User: The target is the regulatory protein MarR from Lentilactobacillus kefiri.

Target sequence: MKRKTVIEIIKDELDLFNTYNNDQEILGFIKESDQLDSRLTSGLTTSDLKVLSTADQLGETKISDIVDQVPLTQGAVSKIISKLVRRGIVAKFHQLGNHKDSFVKLTESGTGINNIYRHYHKQEEAEFKKISESFSKDDLEKITKFLKQVNEIRKKKSKKQ

Starting binder sequence: MSEEEREIEEEREFLEELEEKFRRLKRRYRREGASEDLAEEFLAVAVQLLASAIFFRKMGLEEKEREAERVLREAREFYRRVKRELR

Structure prediction before any mutation:
């Protein structure tokens, strides 16, 4: 049996990272809110949560600004926002004197749901920070550079046929 | 103070704010009766209490988790009562 190269090992770890996706655990915590009102979170997806989190991060923001920050089409984001509005998680509004642009903000319930999502990711980030303490800054910069270059290659290929 | 200790202290303060807000909502309910605005505020406090309970659960702080869950159960009861009265 041949020993794996470093690149093969890195690819295997990336595959495991994708396999160990935490989306179902996050949705499980959010589903606990069904004990409050099942219509609030029933059928929410991780894409819904990404849009919600992005809206929170941007503050009172235009839908187009959210589209720029997520890997989703404008149609998909618009559909998600409409769902979240129907659920009372976000609100649409127009700024005074600007009737052309639709803006979105989180409701208080939406903030609560986003807090569940944010707590989970903040805790994960703290765990990663703990791991990073055994690596030099230079090592982490090299890892970052490698990952960015891999992503750039894939981005270029998807633009080109 | 470590980043984790700071986050825990911030969440303790937030839980106290939620508990105080819940007490104010209960007084408002007794004074004014049910309304859609009040239902929405009970739901919002309840969701935020759930988020707080999840935070303390993951941090292993059982006493604070149970405190948040106790208030959450009561907030849920008030939410459901107000919703029934509006139907």

Every structure here, and every gain, loss or tie, is computed rather than measured. What does the binder mutation E40G do in the first round?

Advisor: It underperforms badly in silico, with no reliable bound structure, so the starting design remains the baseline. E40, in helix 2, has no lasting target contact, so the contacts don't explain this. Glycine's flexibility may destabilize the helix.

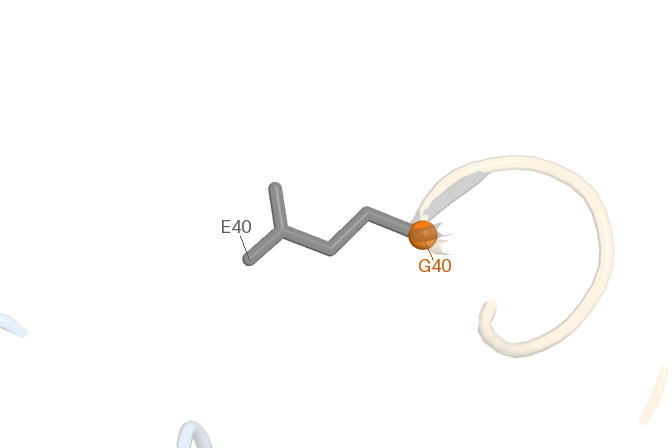
E40G is overlaid on the earlier pose, old side chain gray and new orange, with no target residue (blue in these close-ups) near enough to draw. Dashes in these pictures mark polar contacts in a single prediction; the text follows the consensus of the predictions, so the two can differ.

User: What about L50I?

Advisor: It is predicted to be very harmful and is dropped. L50, in helix 2, rests against the target's E32 and S33, whereas isoleucine yields no dependable pose. Both are hydrophobic, but isoleucine branches closer to the backbone and may fit this spot poorly.

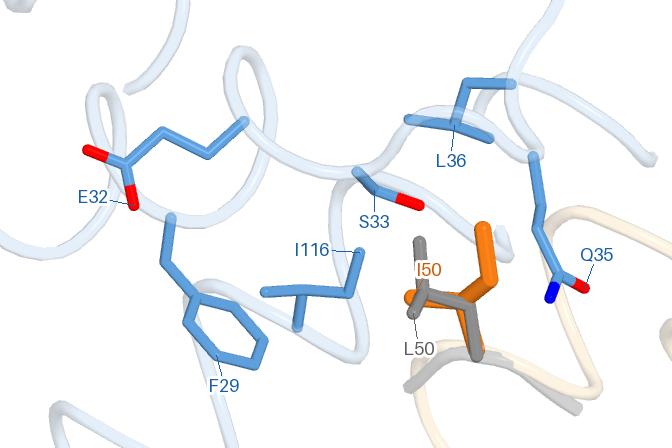
L50I is shown with target residues F29, E32, S33, L36 and I116.

User: And E41A?

Advisor: The modelled interface improves, making this the new baseline. E41, in helix 2, sits near the target's E108, which is also negative. Alanine makes no steady contact but probably relieves that repulsion. The binder's E3 also gains a salt bridge to the target's K129.

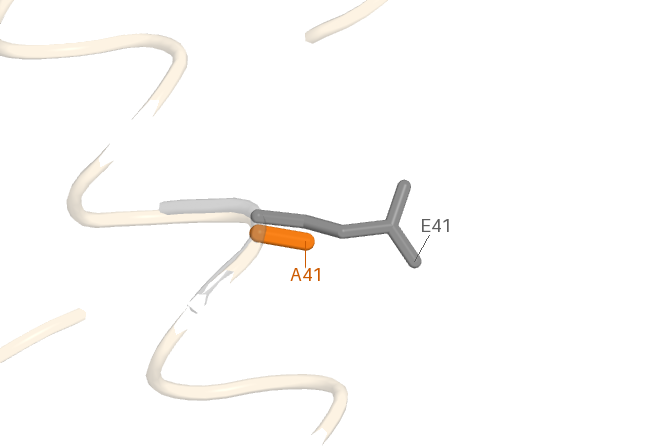
E41A is shown, with no target residue close enough to draw.

User: How does F55Y fare?

Advisor: It is predicted to be harmless but no better, so F55 stays. Either ring at this helix 2 position leans on the target's H119, suggesting that the added hydroxyl contributes little. The binder's A51 picks up a contact with the target's I116, to no clear benefit.

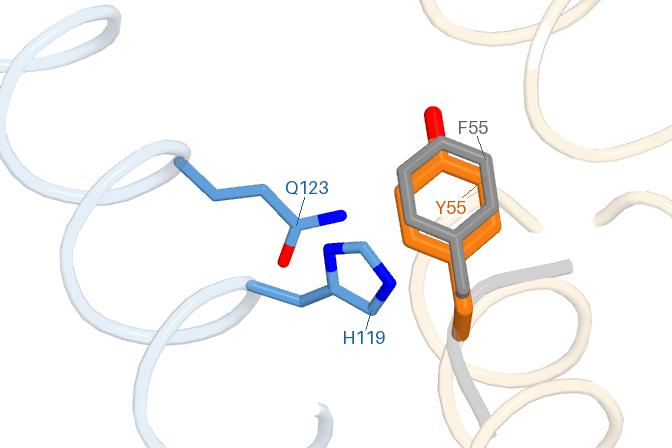
F55Y is shown with target residues H119 and Q123.

User: What happens with Q48N?

Advisor: This variant outperforms the baseline in silico and replaces it. Q48, in helix 2, only grazes the target's E108, T111 and G112. The shorter asparagine hydrogen-bonds to the E108 backbone, apparently placing its amide at a better distance. Other contacts shift too: the binder's L50 reaches the target's I116 and the A51 backbone bonds to the target's H119, while the salt bridge from E3 disappears.

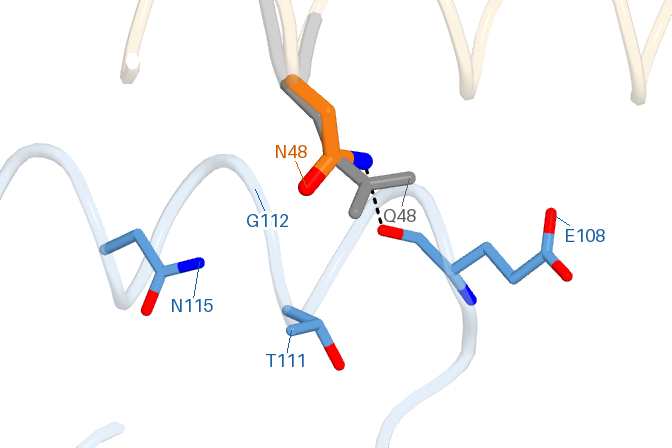
Q48N is shown with target residues E108, T111, G112 and N115.

User: What if L43N and A44H are made together?

Advisor: The modelled interface deteriorates sharply, and both are discarded. In the baseline's helix 2, L43 touches the target's L40 and A44 lies against the target's E108; the variant has no trustworthy pose. Asparagine may spoil a hydrophobic contact, or histidine may crowd a tight space, but their effects cannot be separated.

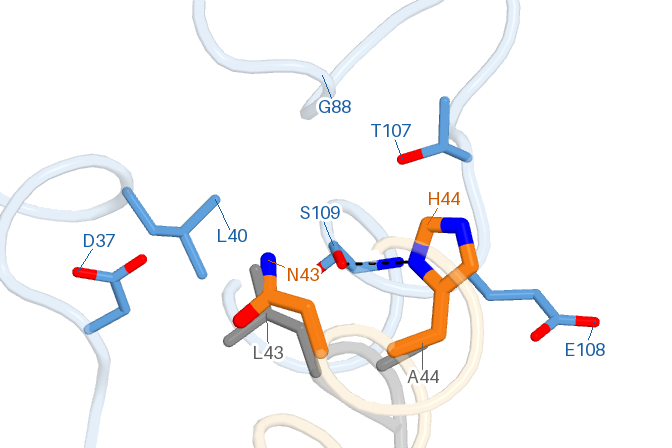
L43N and A44H are shown with target residues including D37, L40, E108 and S109.

User: How about K58M with E69K?

Advisor: The pair is predicted to be helpful, and both join the baseline. K58, in helix 2, contacts the target's H119, Y120 and Q123, hydrogen-bonding to the last. Methionine gives up that bond and nestles among the rings of F29, H119 and Y120, a plausible home for a flexible, nonpolar chain. Position 69, in helix 3, has no steady target contact either way. That points toward M58, though neither mutation is tested alone.

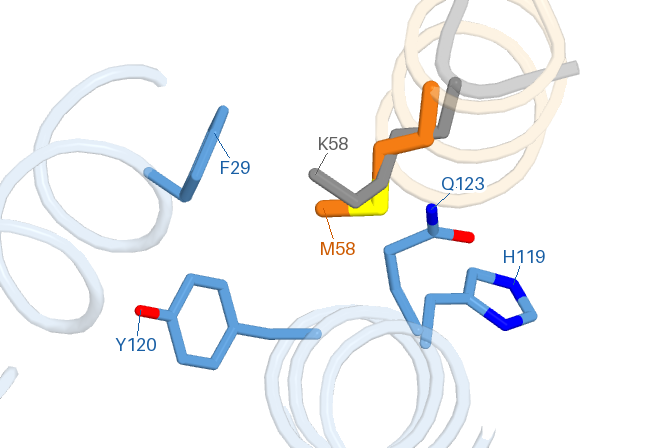
K58M is shown with target residues F29, H119, Y120 and Q123.

User: What does Y79E do?

Advisor: The variant is predicted to bind more weakly, so Y79 stays. From helix 3, tyrosine both lies against the target's D37 and hydrogen-bonds to it. Glutamate replaces this with a negative charge beside another, which probably repels. The binder's L50 also slips away from the target's E32 and S33.

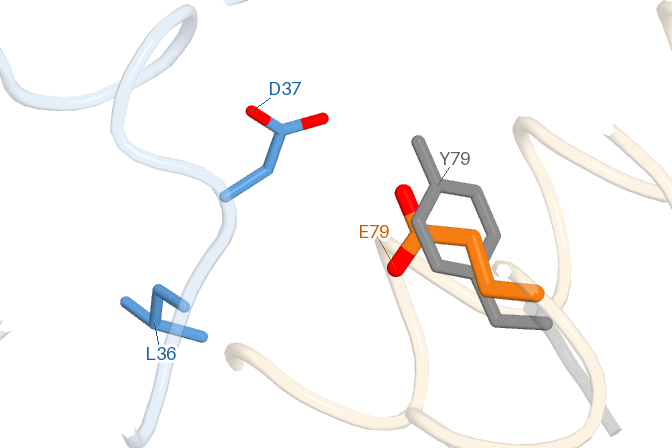
Y79E is shown with target residues L36 and D37.

User: And M58E?

Advisor: It falls far below the baseline in silico and is set aside. Glutamate loses methionine's contact with the target's F29 and merely brushes H119, Y120 and Q123. This aromatic patch seems to want a long hydrocarbon-rich chain, which methionine and even lysine offer, rather than a carboxylate.

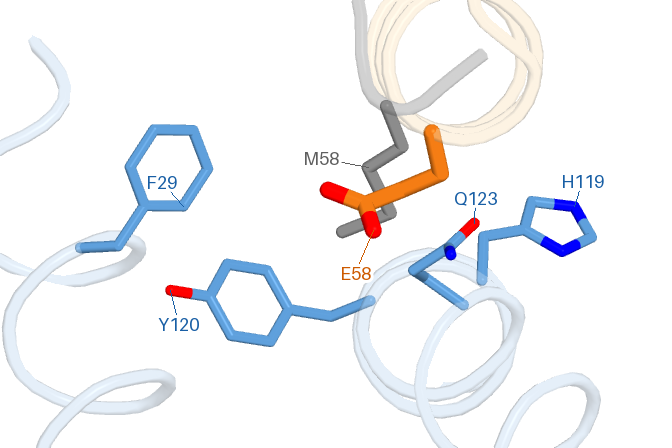
M58E is shown with target residues F29, H119, Y120 and Q123.

User: What comes of L50M?

Advisor: The modelled interface deteriorates, and leucine is kept. L50 now touches the target's E32, S33 and I116; methionine retains the last two and trades E32 for F29 and L36. Meanwhile the binder's R57 loses its salt bridge to the target's E32, and M58 loses F29. As with isoleucine, hydrophobicity alone seems insufficient: a different shape may unsettle the neighbors.

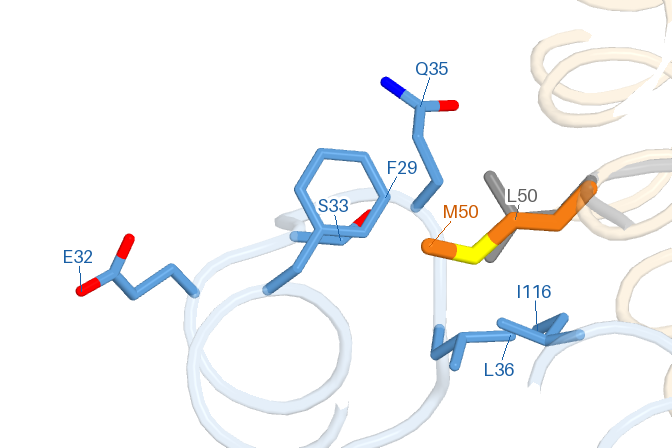
L50M is shown with target residues F29, E32, S33, L36 and I116.

User: What about R66E?

Advisor: The predicted effect is neutral, and the baseline is unchanged. Neither side chain at this helix 3 position has a lasting target contact, which probably explains why reversing the charge is tolerated.

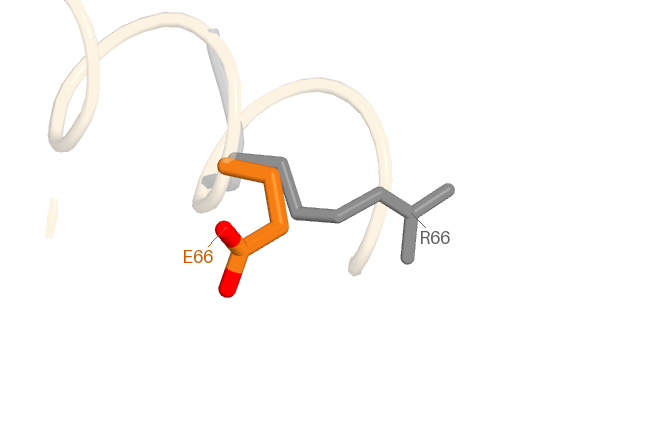
R66E is shown, with no target residue close enough to draw.

User: How do V47S and A51L fare together?

Advisor: They are predicted to be severely harmful, and neither is kept. In helix 2, V47 fits against the target's L36, G112 and I113, and A51 against N115. With both changed, no convincing complex emerges. Serine may leave a hydrophobic patch poorly covered, leucine may be too bulky, or both.

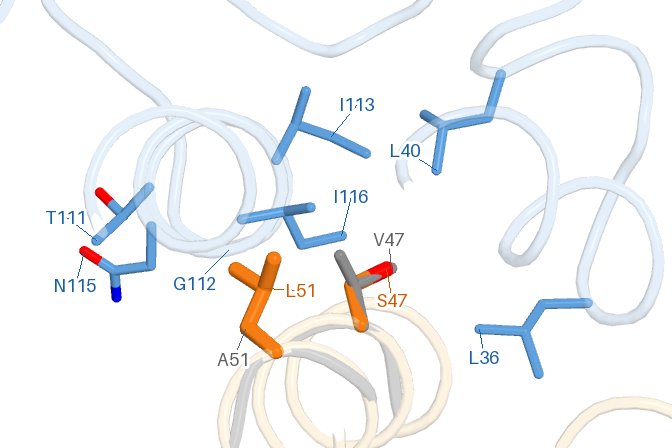
V47S and A51L are overlaid on the earlier pose, with target residues including L36, G112, I113 and N115.

User: And L50H with R76T?

Advisor: This variant is predicted to bind far more weakly and is dropped. Histidine hydrogen-bonds to the backbone of the target's F29 and touches S33 and L36, but gives up leucine's contacts with E32 and I116. In helix 3, threonine hydrogen-bonds to the backbone of the target's Q35, leaving arginine's place against L36. The binder's A46 and L72 also lose L36. The new hydrogen bonds apparently cannot offset the lost packing, though neither mutation can be blamed alone.

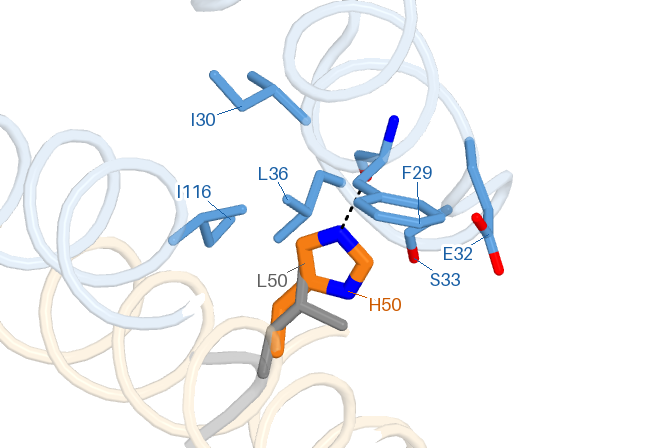
L50H is shown with target residues F29, E32, S33, L36 and I116.

User: What happens with N48D?

Advisor: It underperforms by a wide margin in silico, so N48 stays. Aspartate loses the hydrogen bond to the backbone of the target's E108 and only skims T111, G112 and N115. It matches asparagine in size, but has no side-chain hydrogen to donate and brings negative charge near E108, both likely drawbacks.

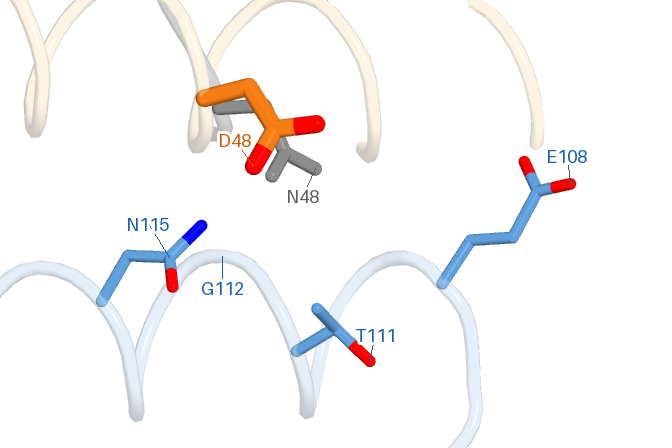
N48D is shown with target residues E108, T111, G112 and N115.

User: And L72F?

Advisor: Weaker binding is predicted, and L72 is retained. This helix 3 leucine meets the target's L36, whereas phenylalanine meets Q35 instead. The larger ring seems to exchange a good hydrophobic partner for a more polar one.

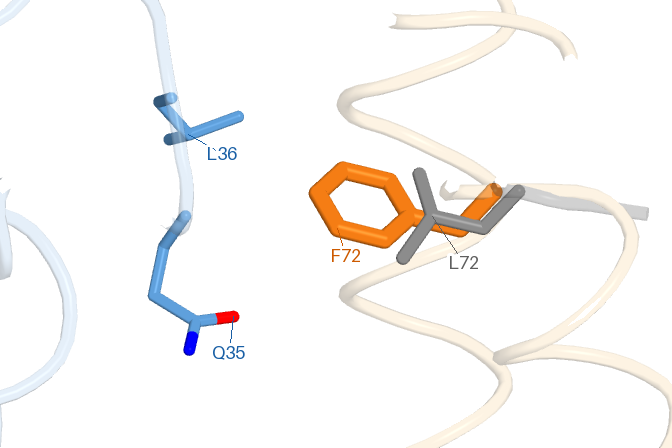
L72F is shown with target residues Q35 and L36.

User: Which design is best overall?

Advisor: The one carrying E41A, Q48N, K58M and E69K. It far outperforms the starting design in silico, and its interface is predicted with confidence.

Final binder sequence: MSEEEREIEEEREFLEELEEKFRRLKRRYRREGASEDLAEAFLAVAVNLLASAIFFRMMGLEEKEREAKRVLREAREFYRRVKRELR

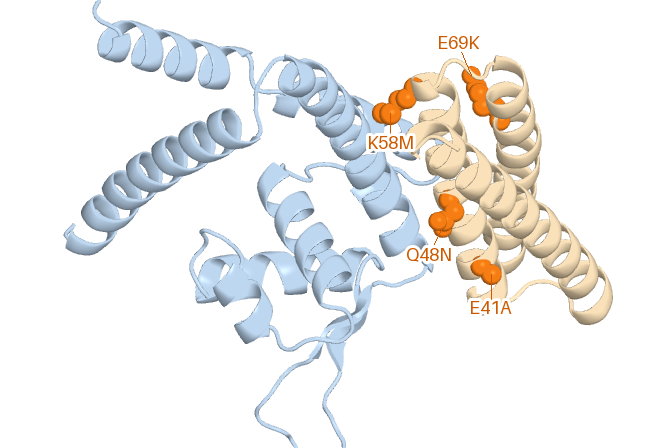
The final complex is shown with the target pale blue, the binder pale orange and the changed side chains as orange spheres.

User: What does this target want from a binder?

Advisor: The predictions favor a closely fitted, mostly nonpolar face on the binder's helix 2. V47 covers the target's L36, G112 and I113, while L50 and I54 share its I116, with leucine preferred at 50 over every alternative tried. M58 suits the target's F29, H119 and Y120, and either phenylalanine or tyrosine serves at 55. Small residues at 44 and 51 look safest, though they are only changed in pairs with other positions. From helix 3, L72 and R76 help enclose the target's L36.

Around this core, the models favor a short hydrogen-bond donor, N48, for the backbone of the target's E108, and Y79 for its D37. Salt bridges from the binder's E7, K21 and R57 to the target's K122, E108 and E32 are present but untested.

The predictions argue against glycine at binder position 40 and a bulky ring at 72. They also disfavor acidic side chains at 41, 48, 58 and 79, where these would face the target's own acids or its aromatic patch.